# Changing a minibinder against a cyclophilin TM1367-like protein

The target is a cyclophilin TM1367-like domain-containing protein from a Candidatus Bathyarchaeota archaeon, possibly just one domain of it: MAVSKIPVKIIVEGLEESEGVLARILSPRTVDAIVRLLPLEGRAGVWQGGVYFAVPLKMGAEKPRETVKMGDLAYWPLGSAFCIFFEDMRPHTPVNLIGQITGSIEVFRRVRSGMRIRVERRID

The 65-residue binder starts as: MSLKKRLVAEAVEEHVRNGGLPLGAVRAYERFRRNGISEEEAEDMVRAMMLLAQDPELYRRFLAS

Structure prediction before any mutation:
Amino acid sequence: MAVSKIPVKIIVEGLEESEGVLARILSPRTVDAIVRLLPLEGRAGVWQGGVYFAVPLKMGAEKPRETVKMGDLAYWPLGSAFCIFFEDMRPHTPVNLIGQITGSIEVFRRVRSGMRIRVERRID
Amino acid sequence: MSLKKRLVAEAVEEHVRNGGLPLGAVRAYERFRRNGISEEEAEDMVRAMMLLAQDPELYRRFLAS
Repeated sequence: MAVSKIPVKIIVEGLEESEGVLARILSPRTVDAIVRLLPLEGRAGVWQGGVYFAVPLKMGAEKPRETVKMGDLAYWPLGSAFCIFFEDMRPHTPVNLIGQITGSIEVFRRVRSGMRIRVERRID
Repeated sequence: MSLKKRLVAEAVEEHVRNGGLPLGAVRAYERFRRNGISEEEAEDMVRAMMLLAQDPELYRRFLAS
């Protein structure tokens, strides 16, 4: 019923904020667990095509994907990380898709390793 | 210090030295497995490594404990 999508703000230290949505239909158990932990915060690691930060969540694979598309949000089980993808890519191990960016994707190309990232529910 | 603690600490330091690249988590997992660590425990140890690598204060406490 109704609340299958949870809007979030994504805030990177020193950059403009962006927005996304977590979608239970993609990975219901993973999304529910992440929502319970919001707000999440950590220091960025940078991939070719993505940004991640570790979260205190133990969750296994759920509908695992071997590829991701620009704008995807995902949980990475091996790395215990919240991931933000700004390019299509193949992660080193499968990820659980959890949502999509709805605001600026380009801001994430400017993220440097060590910058703080915060994800929190957006209250309308 | 115990084998598991030493392996995690070494993995944290290597991961930080390598800029936190995601391949580091895969390499850490494989190293733990080669040292006889079970699949479940190796996954737990990689999770610990990832959290410790991003939090210097937490890592300092881990080493001291």

The site spans the target's strands around Val46, Trp47 and Tyr52, a short helix carrying Leu78, and loops bearing Lys58, His92 and Ser113. All structures and outcomes here are computed, and none is measured. Each trial alters the parent sequence, the best design so far, and changed residues are always the binder's.

## Trial 1: Aspartate in place of Tyr29

Is this variant predicted to bind better or worse than the starting design? Worse. A helix 2 ring gives way to a short acid, but neither design docks convincingly, so contacts cannot explain the drop.

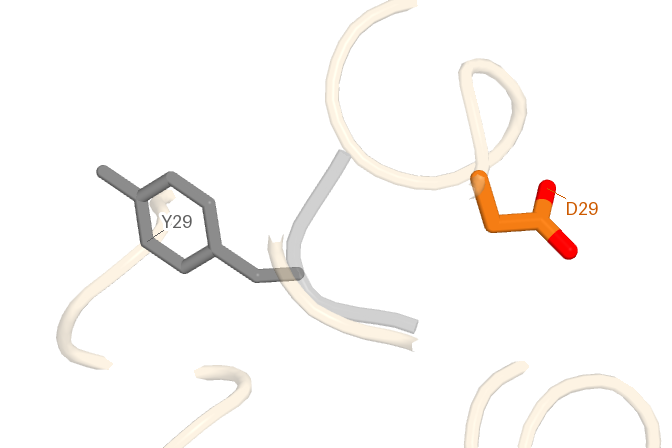
Aspartate in place of Tyr29, with the old binder overlaid on the new pose: old side chain gray, new orange, and target residues (blue elsewhere) too distant to draw. In every panel, a dashed line is a polar contact in that particular model; the text follows the consensus of the predictions, so the two can differ.

## Trial 2: Threonine in place of Val46

Which way does predicted affinity move? Upward, and the change is kept. The binder now finds a credible pose, with Thr46 of helix 3 against the target's Leu78. Threonine is about valine's size, and why its hydroxyl helps is unclear.

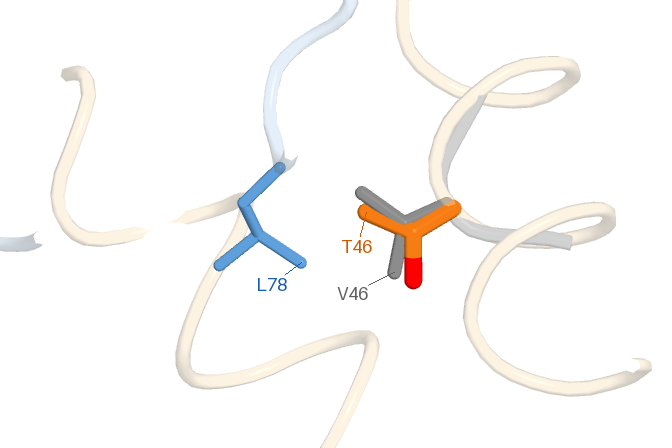
Threonine in place of Val46, with the target's Leu78.

## Trial 3: Phenylalanine in place of Gly20

Can this variant out-bind the parent sequence? It is predicted to, and it carries forward. This loop position keeps its backbone hydrogen bond to the target's Tyr52. Pro22 newly meets the target's His92, and Gln54 bonds to the target's Arg43 backbone. Replacing flexible glycine may steady the loop.

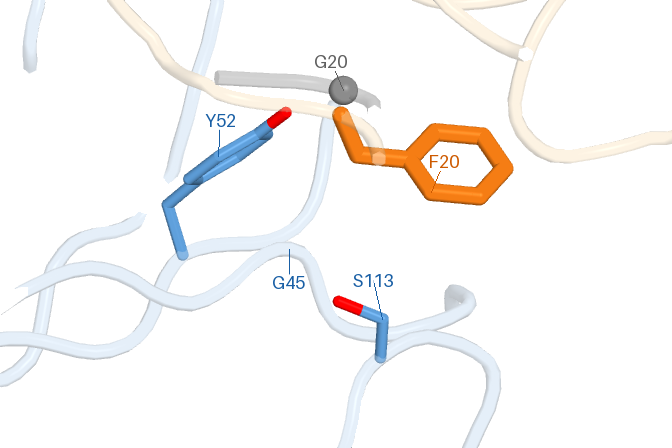
Phenylalanine in place of Gly20, with the target's Gly45, Tyr52 and Ser113.

## Trial 4: Valine in place of Arg47

Is modelled binding tighter or looser? Much looser. Arg47, on helix 3, lies against the target's Lys58 and Ser80, and with valine no reliable pose remains. A short, branched side chain probably cannot cover the same surface.

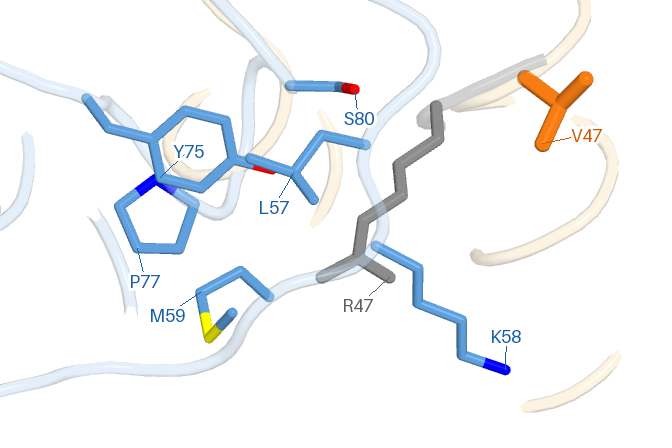
Valine in place of Arg47, overlaid on the earlier pose near the target's Lys58 and Ser80.

## Trial 5: Glutamine in place of Pro22

Should we expect better or worse binding? Far worse. Like proline, glutamine sits on helix 2 among the target's Trp47, Tyr52, Trp76 and His92. It even adds a hydrogen bond to His92, while Leu21's backbone gains one to Tyr52. A long polar side chain may cost more in this aromatic pocket than those bonds repay.

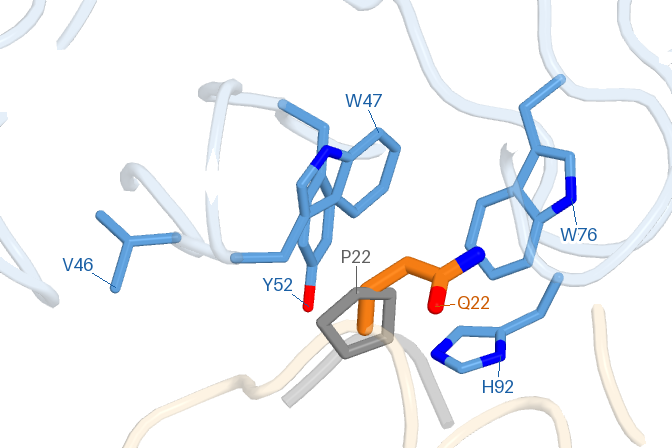
Glutamine in place of Pro22, with the target's Trp47, Tyr52, Trp76 and His92.

## Trial 6: Aspartate in place of Leu21, lysine in place of Leu23, tryptophan in place of Phe62

Where does computed affinity go? Up, and all three changes stay. Loop position 21 now brushes the target's Tyr52 instead of Val46 and Trp47. Lys23 rests on the target's His92 as leucine did, position 62 on helix 4 still makes no lasting contact, and Phe20 gains the target's Gly114. Trading exposed leucines for charges may help, but no single change can take the credit.

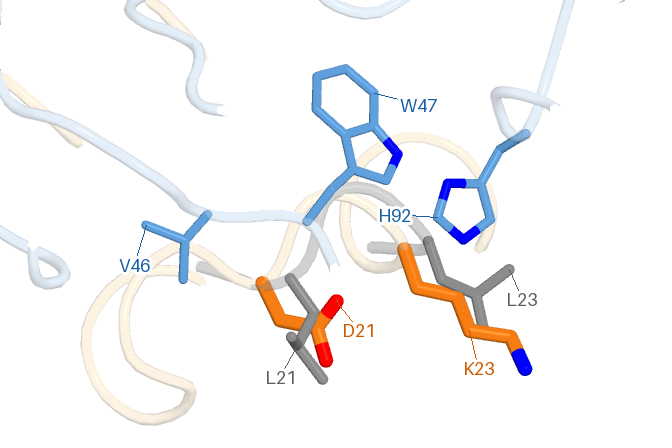
Aspartate in place of Leu21 and lysine in place of Leu23, with the target's Val46, Trp47 and His92.

## Trial 7: Lysine in place of Asp21, valine in place of Lys23, glycine in place of Ala25

Can this combination beat the parent sequence? No, it is predicted to fall far short. Position 21 stays peripheral and Val23 still meets the target's His92. Ala25 packs against the target's Trp76 and Leu78, whereas glycine only grazes Leu78. Phe20 and Pro22 also lose contacts. Glycine may leave a gap and weaken helix 2, though the other changes could contribute.

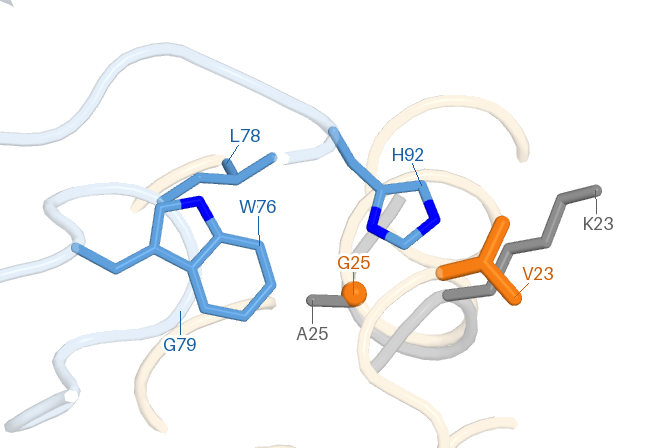
Glycine in place of Ala25 and valine in place of Lys23, with the target's Trp76, Leu78 and His92.

## Trial 8: Isoleucine in place of Met50

Is the complex expected to be tighter or looser? Much looser. From helix 3, methionine reaches the target's Tyr52 and Gly79, while isoleucine keeps only Gly79. Pro22 and Gln54 lose some packing too. Both side chains are hydrophobic, so methionine's flexible reach is the likely difference.

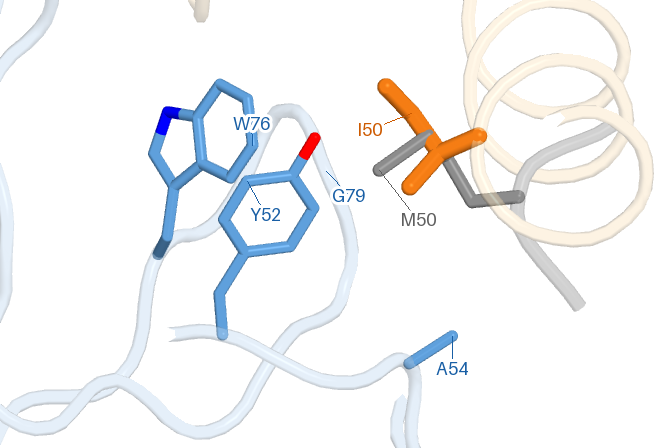
Isoleucine in place of Met50, with the target's Tyr52 and Gly79.

## Trial 9: Leucine in place of Tyr29, methionine in place of Leu51, valine in place of Gln54

Does predicted binding improve or drop? It drops sharply. Leu29 still covers the target's Leu78, and Met51 the target's Ala54, Val55 and Pro56. But valine cannot reproduce Gln54's hydrogen bonds to the backbone of the target's Arg43 and Ala54, and it hardly reaches either. That loss on helix 3 is the leading suspect, though it is not isolated.

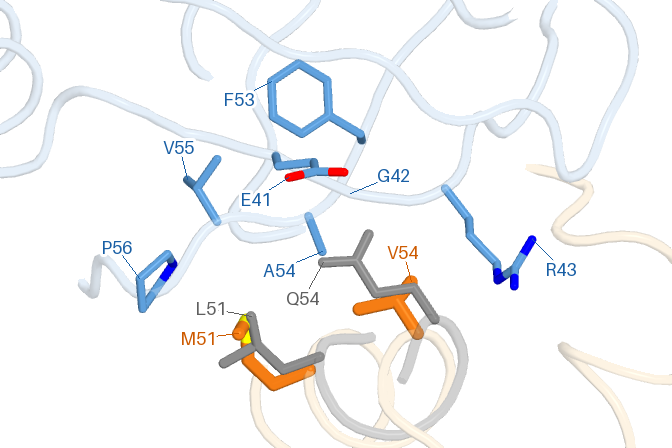
Valine in place of Gln54 and methionine in place of Leu51, with the target's Arg43, Ala54, Val55 and Pro56.

## Trial 10: Alanine in place of Pro22

Which direction does modelled affinity take? Upward, giving a new parent sequence. Alanine gives up the target's His92 but keeps Trp47, Tyr52 and Trp76. Both Ala22 and Phe20 now form backbone hydrogen bonds with the target's Val46 backbone, and Phe20 leans on the target's Ser113. Alanine has the backbone NH that proline lacks, and its small size probably lets the chains approach closely.

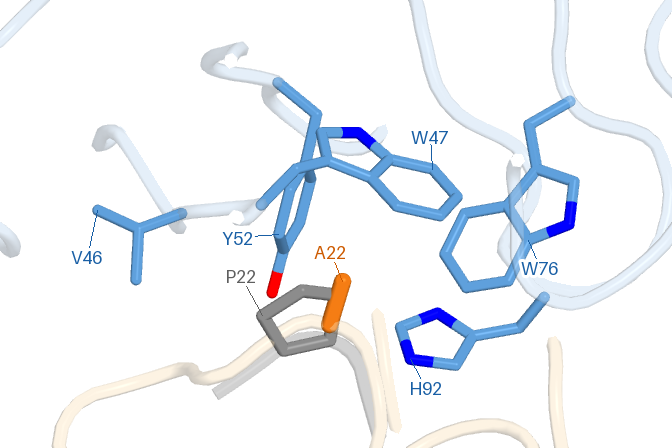
Alanine in place of Pro22, with the target's Val46, Trp47, Tyr52 and Trp76.

## Trial 11: Valine in place of Ala25, serine in place of Arg47, methionine in place of Leu51

Can these changes out-bind the parent sequence? No, predicted binding falls. Val25 and Met51 keep their predecessors' partners. Ser47 hydrogen-bonds to the target's Ser80 and removes a like charge beside the target's Lys58, but loses arginine's packing on both. His15 also loses its hydrogen bond to the target's Tyr52. Lost packing may outweigh the charge relief, but the blame cannot be divided.

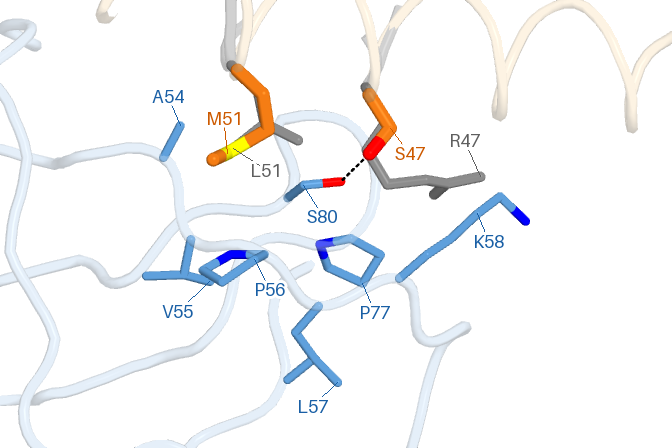
Methionine in place of Leu51 and serine in place of Arg47, with the target's Ala54, Val55, Pro56, Lys58 and Ser80.

## Trial 12: Tryptophan in place of Gln54

Tighter or looser in the prediction? Far looser. The ring lies against the target's Arg43, Ala44 and Gly114, but glutamine's hydrogen bonds to the target backbone vanish, and Phe20 leaves the target's Ser113. Bulk apparently cannot replace a well-placed amide.

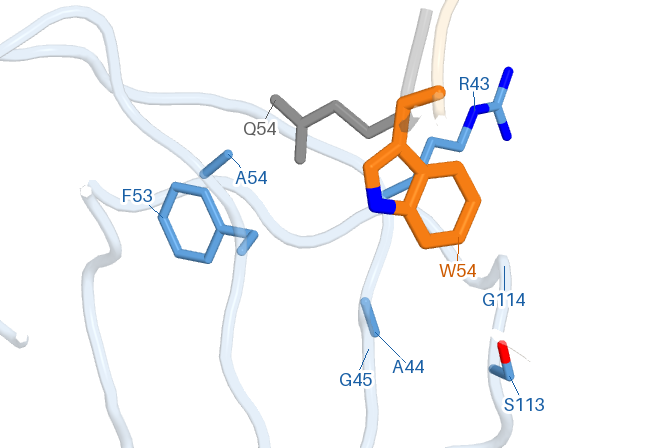
Tryptophan in place of Gln54, with the target's Arg43, Ala44 and Gly114.

## Trial 13: Leucine in place of Ala22

Is binding expected to be better or worse? Much worse. Leucine keeps the target's Trp47 and Trp76 and trades Tyr52 for His92. Neither it nor Phe20 bonds to the target's Val46 backbone any longer. Like glutamine, it seems too large for the pocket.

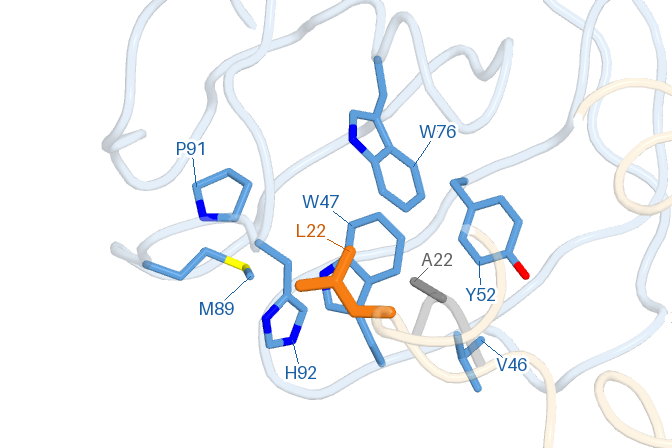
Leucine in place of Ala22, with the target's Val46, Trp47, Trp76 and His92.

## Trial 14: Aspartate in place of Gln54

Where does predicted affinity head? Downward, though less steeply than with tryptophan. Aspartate still hydrogen-bonds to the target's Arg43 backbone but loses the target's Ala54. It is shorter than glutamine and cannot donate a hydrogen bond, which probably prevents it from bridging the two.

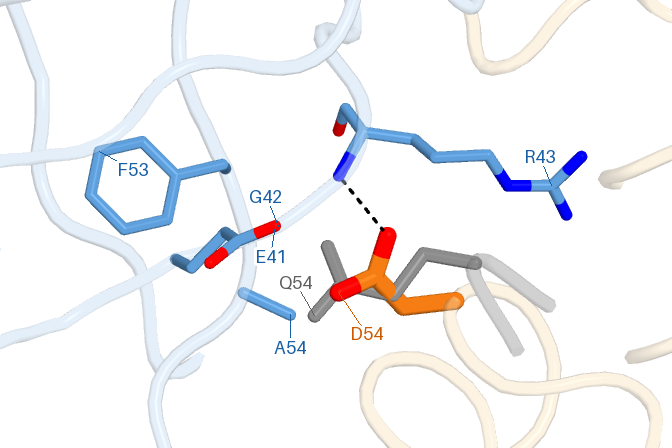
Aspartate in place of Gln54, with the target's Gly42, Arg43 and Ala54.

## Trial 15: Tryptophan in place of Phe20, asparagine in place of Asp21, leucine in place of Ala22

Can this variant outdo the parent sequence? No, it is computed to bind far worse. The stretch that bonded to the target's Val46 and Tyr52 is rewritten, and the binder no longer docks with any certainty. Leu22 is damaging alone, so the other two changes cannot be judged.

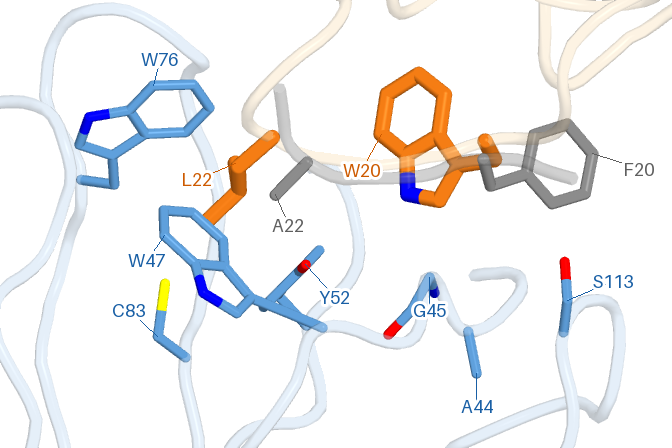
Tryptophan in place of Phe20 and leucine in place of Ala22, with the target's Trp47, Tyr52, Trp76 and Ser113.

## Trial 16: Isoleucine in place of Ala25

Does the modelled grip tighten or loosen? It loosens greatly. Isoleucine keeps the target's Trp76 but exchanges Leu78 for Tyr52, while Leu51 and Gln54 lose some packing. The extra bulk may shift the binder enough to disturb helix 3.

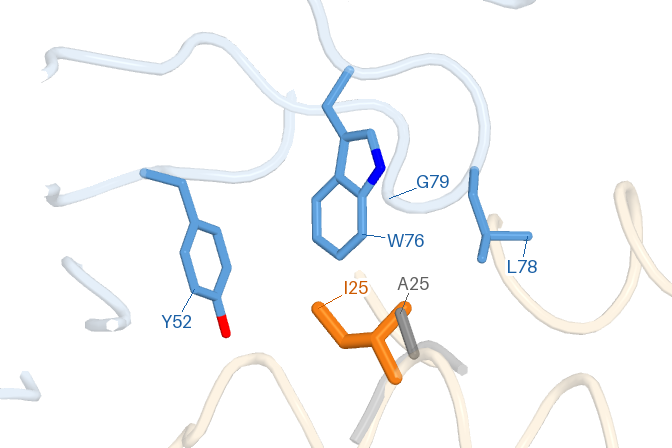
Isoleucine in place of Ala25, with the target's Tyr52, Trp76 and Leu78.

## Trial 17: Phenylalanine in place of Leu51

Is predicted binding better or worse? Worse. The ring touches the target's Ala54, Val55 and Pro56 just as leucine does, while Gln54 slips off the target's Gly42. The contacts explain little, though the ring may nudge helix 3.

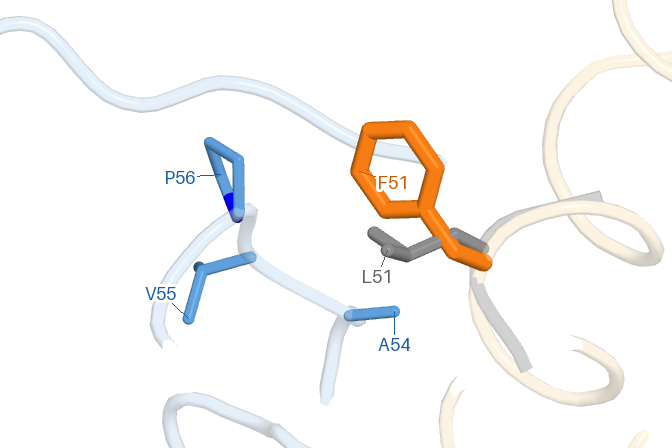
Phenylalanine in place of Leu51, with the target's Ala54, Val55 and Pro56.

## Trial 18: Glutamate in place of Asp21

Which way does computed affinity move? It stays about level, so the parent sequence stands. Both acids only skim the target's Val46 and Tyr52, leaving an extra methylene little to do.

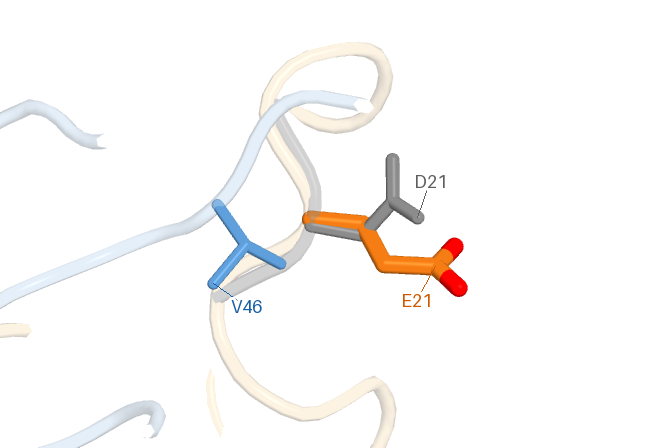
Glutamate in place of Asp21, with the target's Val46.

## What this target wants

The best design comes from trial 10 and carries Phe20, Asp21, Ala22, Lys23, Thr46 and Trp62. It docks confidently and is predicted to bind far better than the start: MSLKKRLVAEAVEEHVRNGFDAKGAVRAYERFRRNGISEEEAEDMTRAMMLLAQDPELYRRWLAS

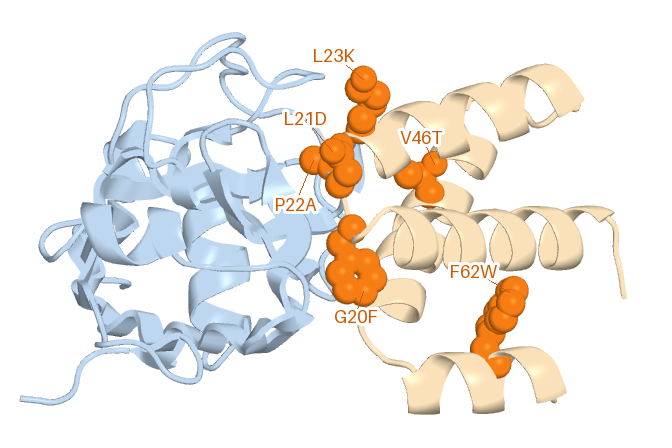
The final complex, with the target pale blue, the binder pale orange, and side chains that differ from the start as orange spheres.

The predictions favor a binder whose loop and helix 2 sit close to the target. Phe20 and Ala22 pair with the target's Val46 backbone, and small alanines at 22 and 25 fit against its aromatic pocket and Leu78. Position 21 accepts either acid. His15's hydrogen bond to the target's Tyr52 and Asp44's salt bridge to the target's Lys58 add support, though neither residue is varied here.

On helix 3, the predictions favor threonine at 46 against the target's Leu78, long Arg47 along its Lys58 and Ser80, flexible Met50 reaching its Tyr52, and Leu51 on its Ala54 to Pro56 stretch. Gln54 supplies an amide that bridges the backbone of the target's Arg43 and Ala54.

They argue against bulk at 22, 25 and 51, short or branched replacements at 47 and 50, and anything at 54 that breaks that bridge. An added contact is not enough when the side chain making it fits poorly.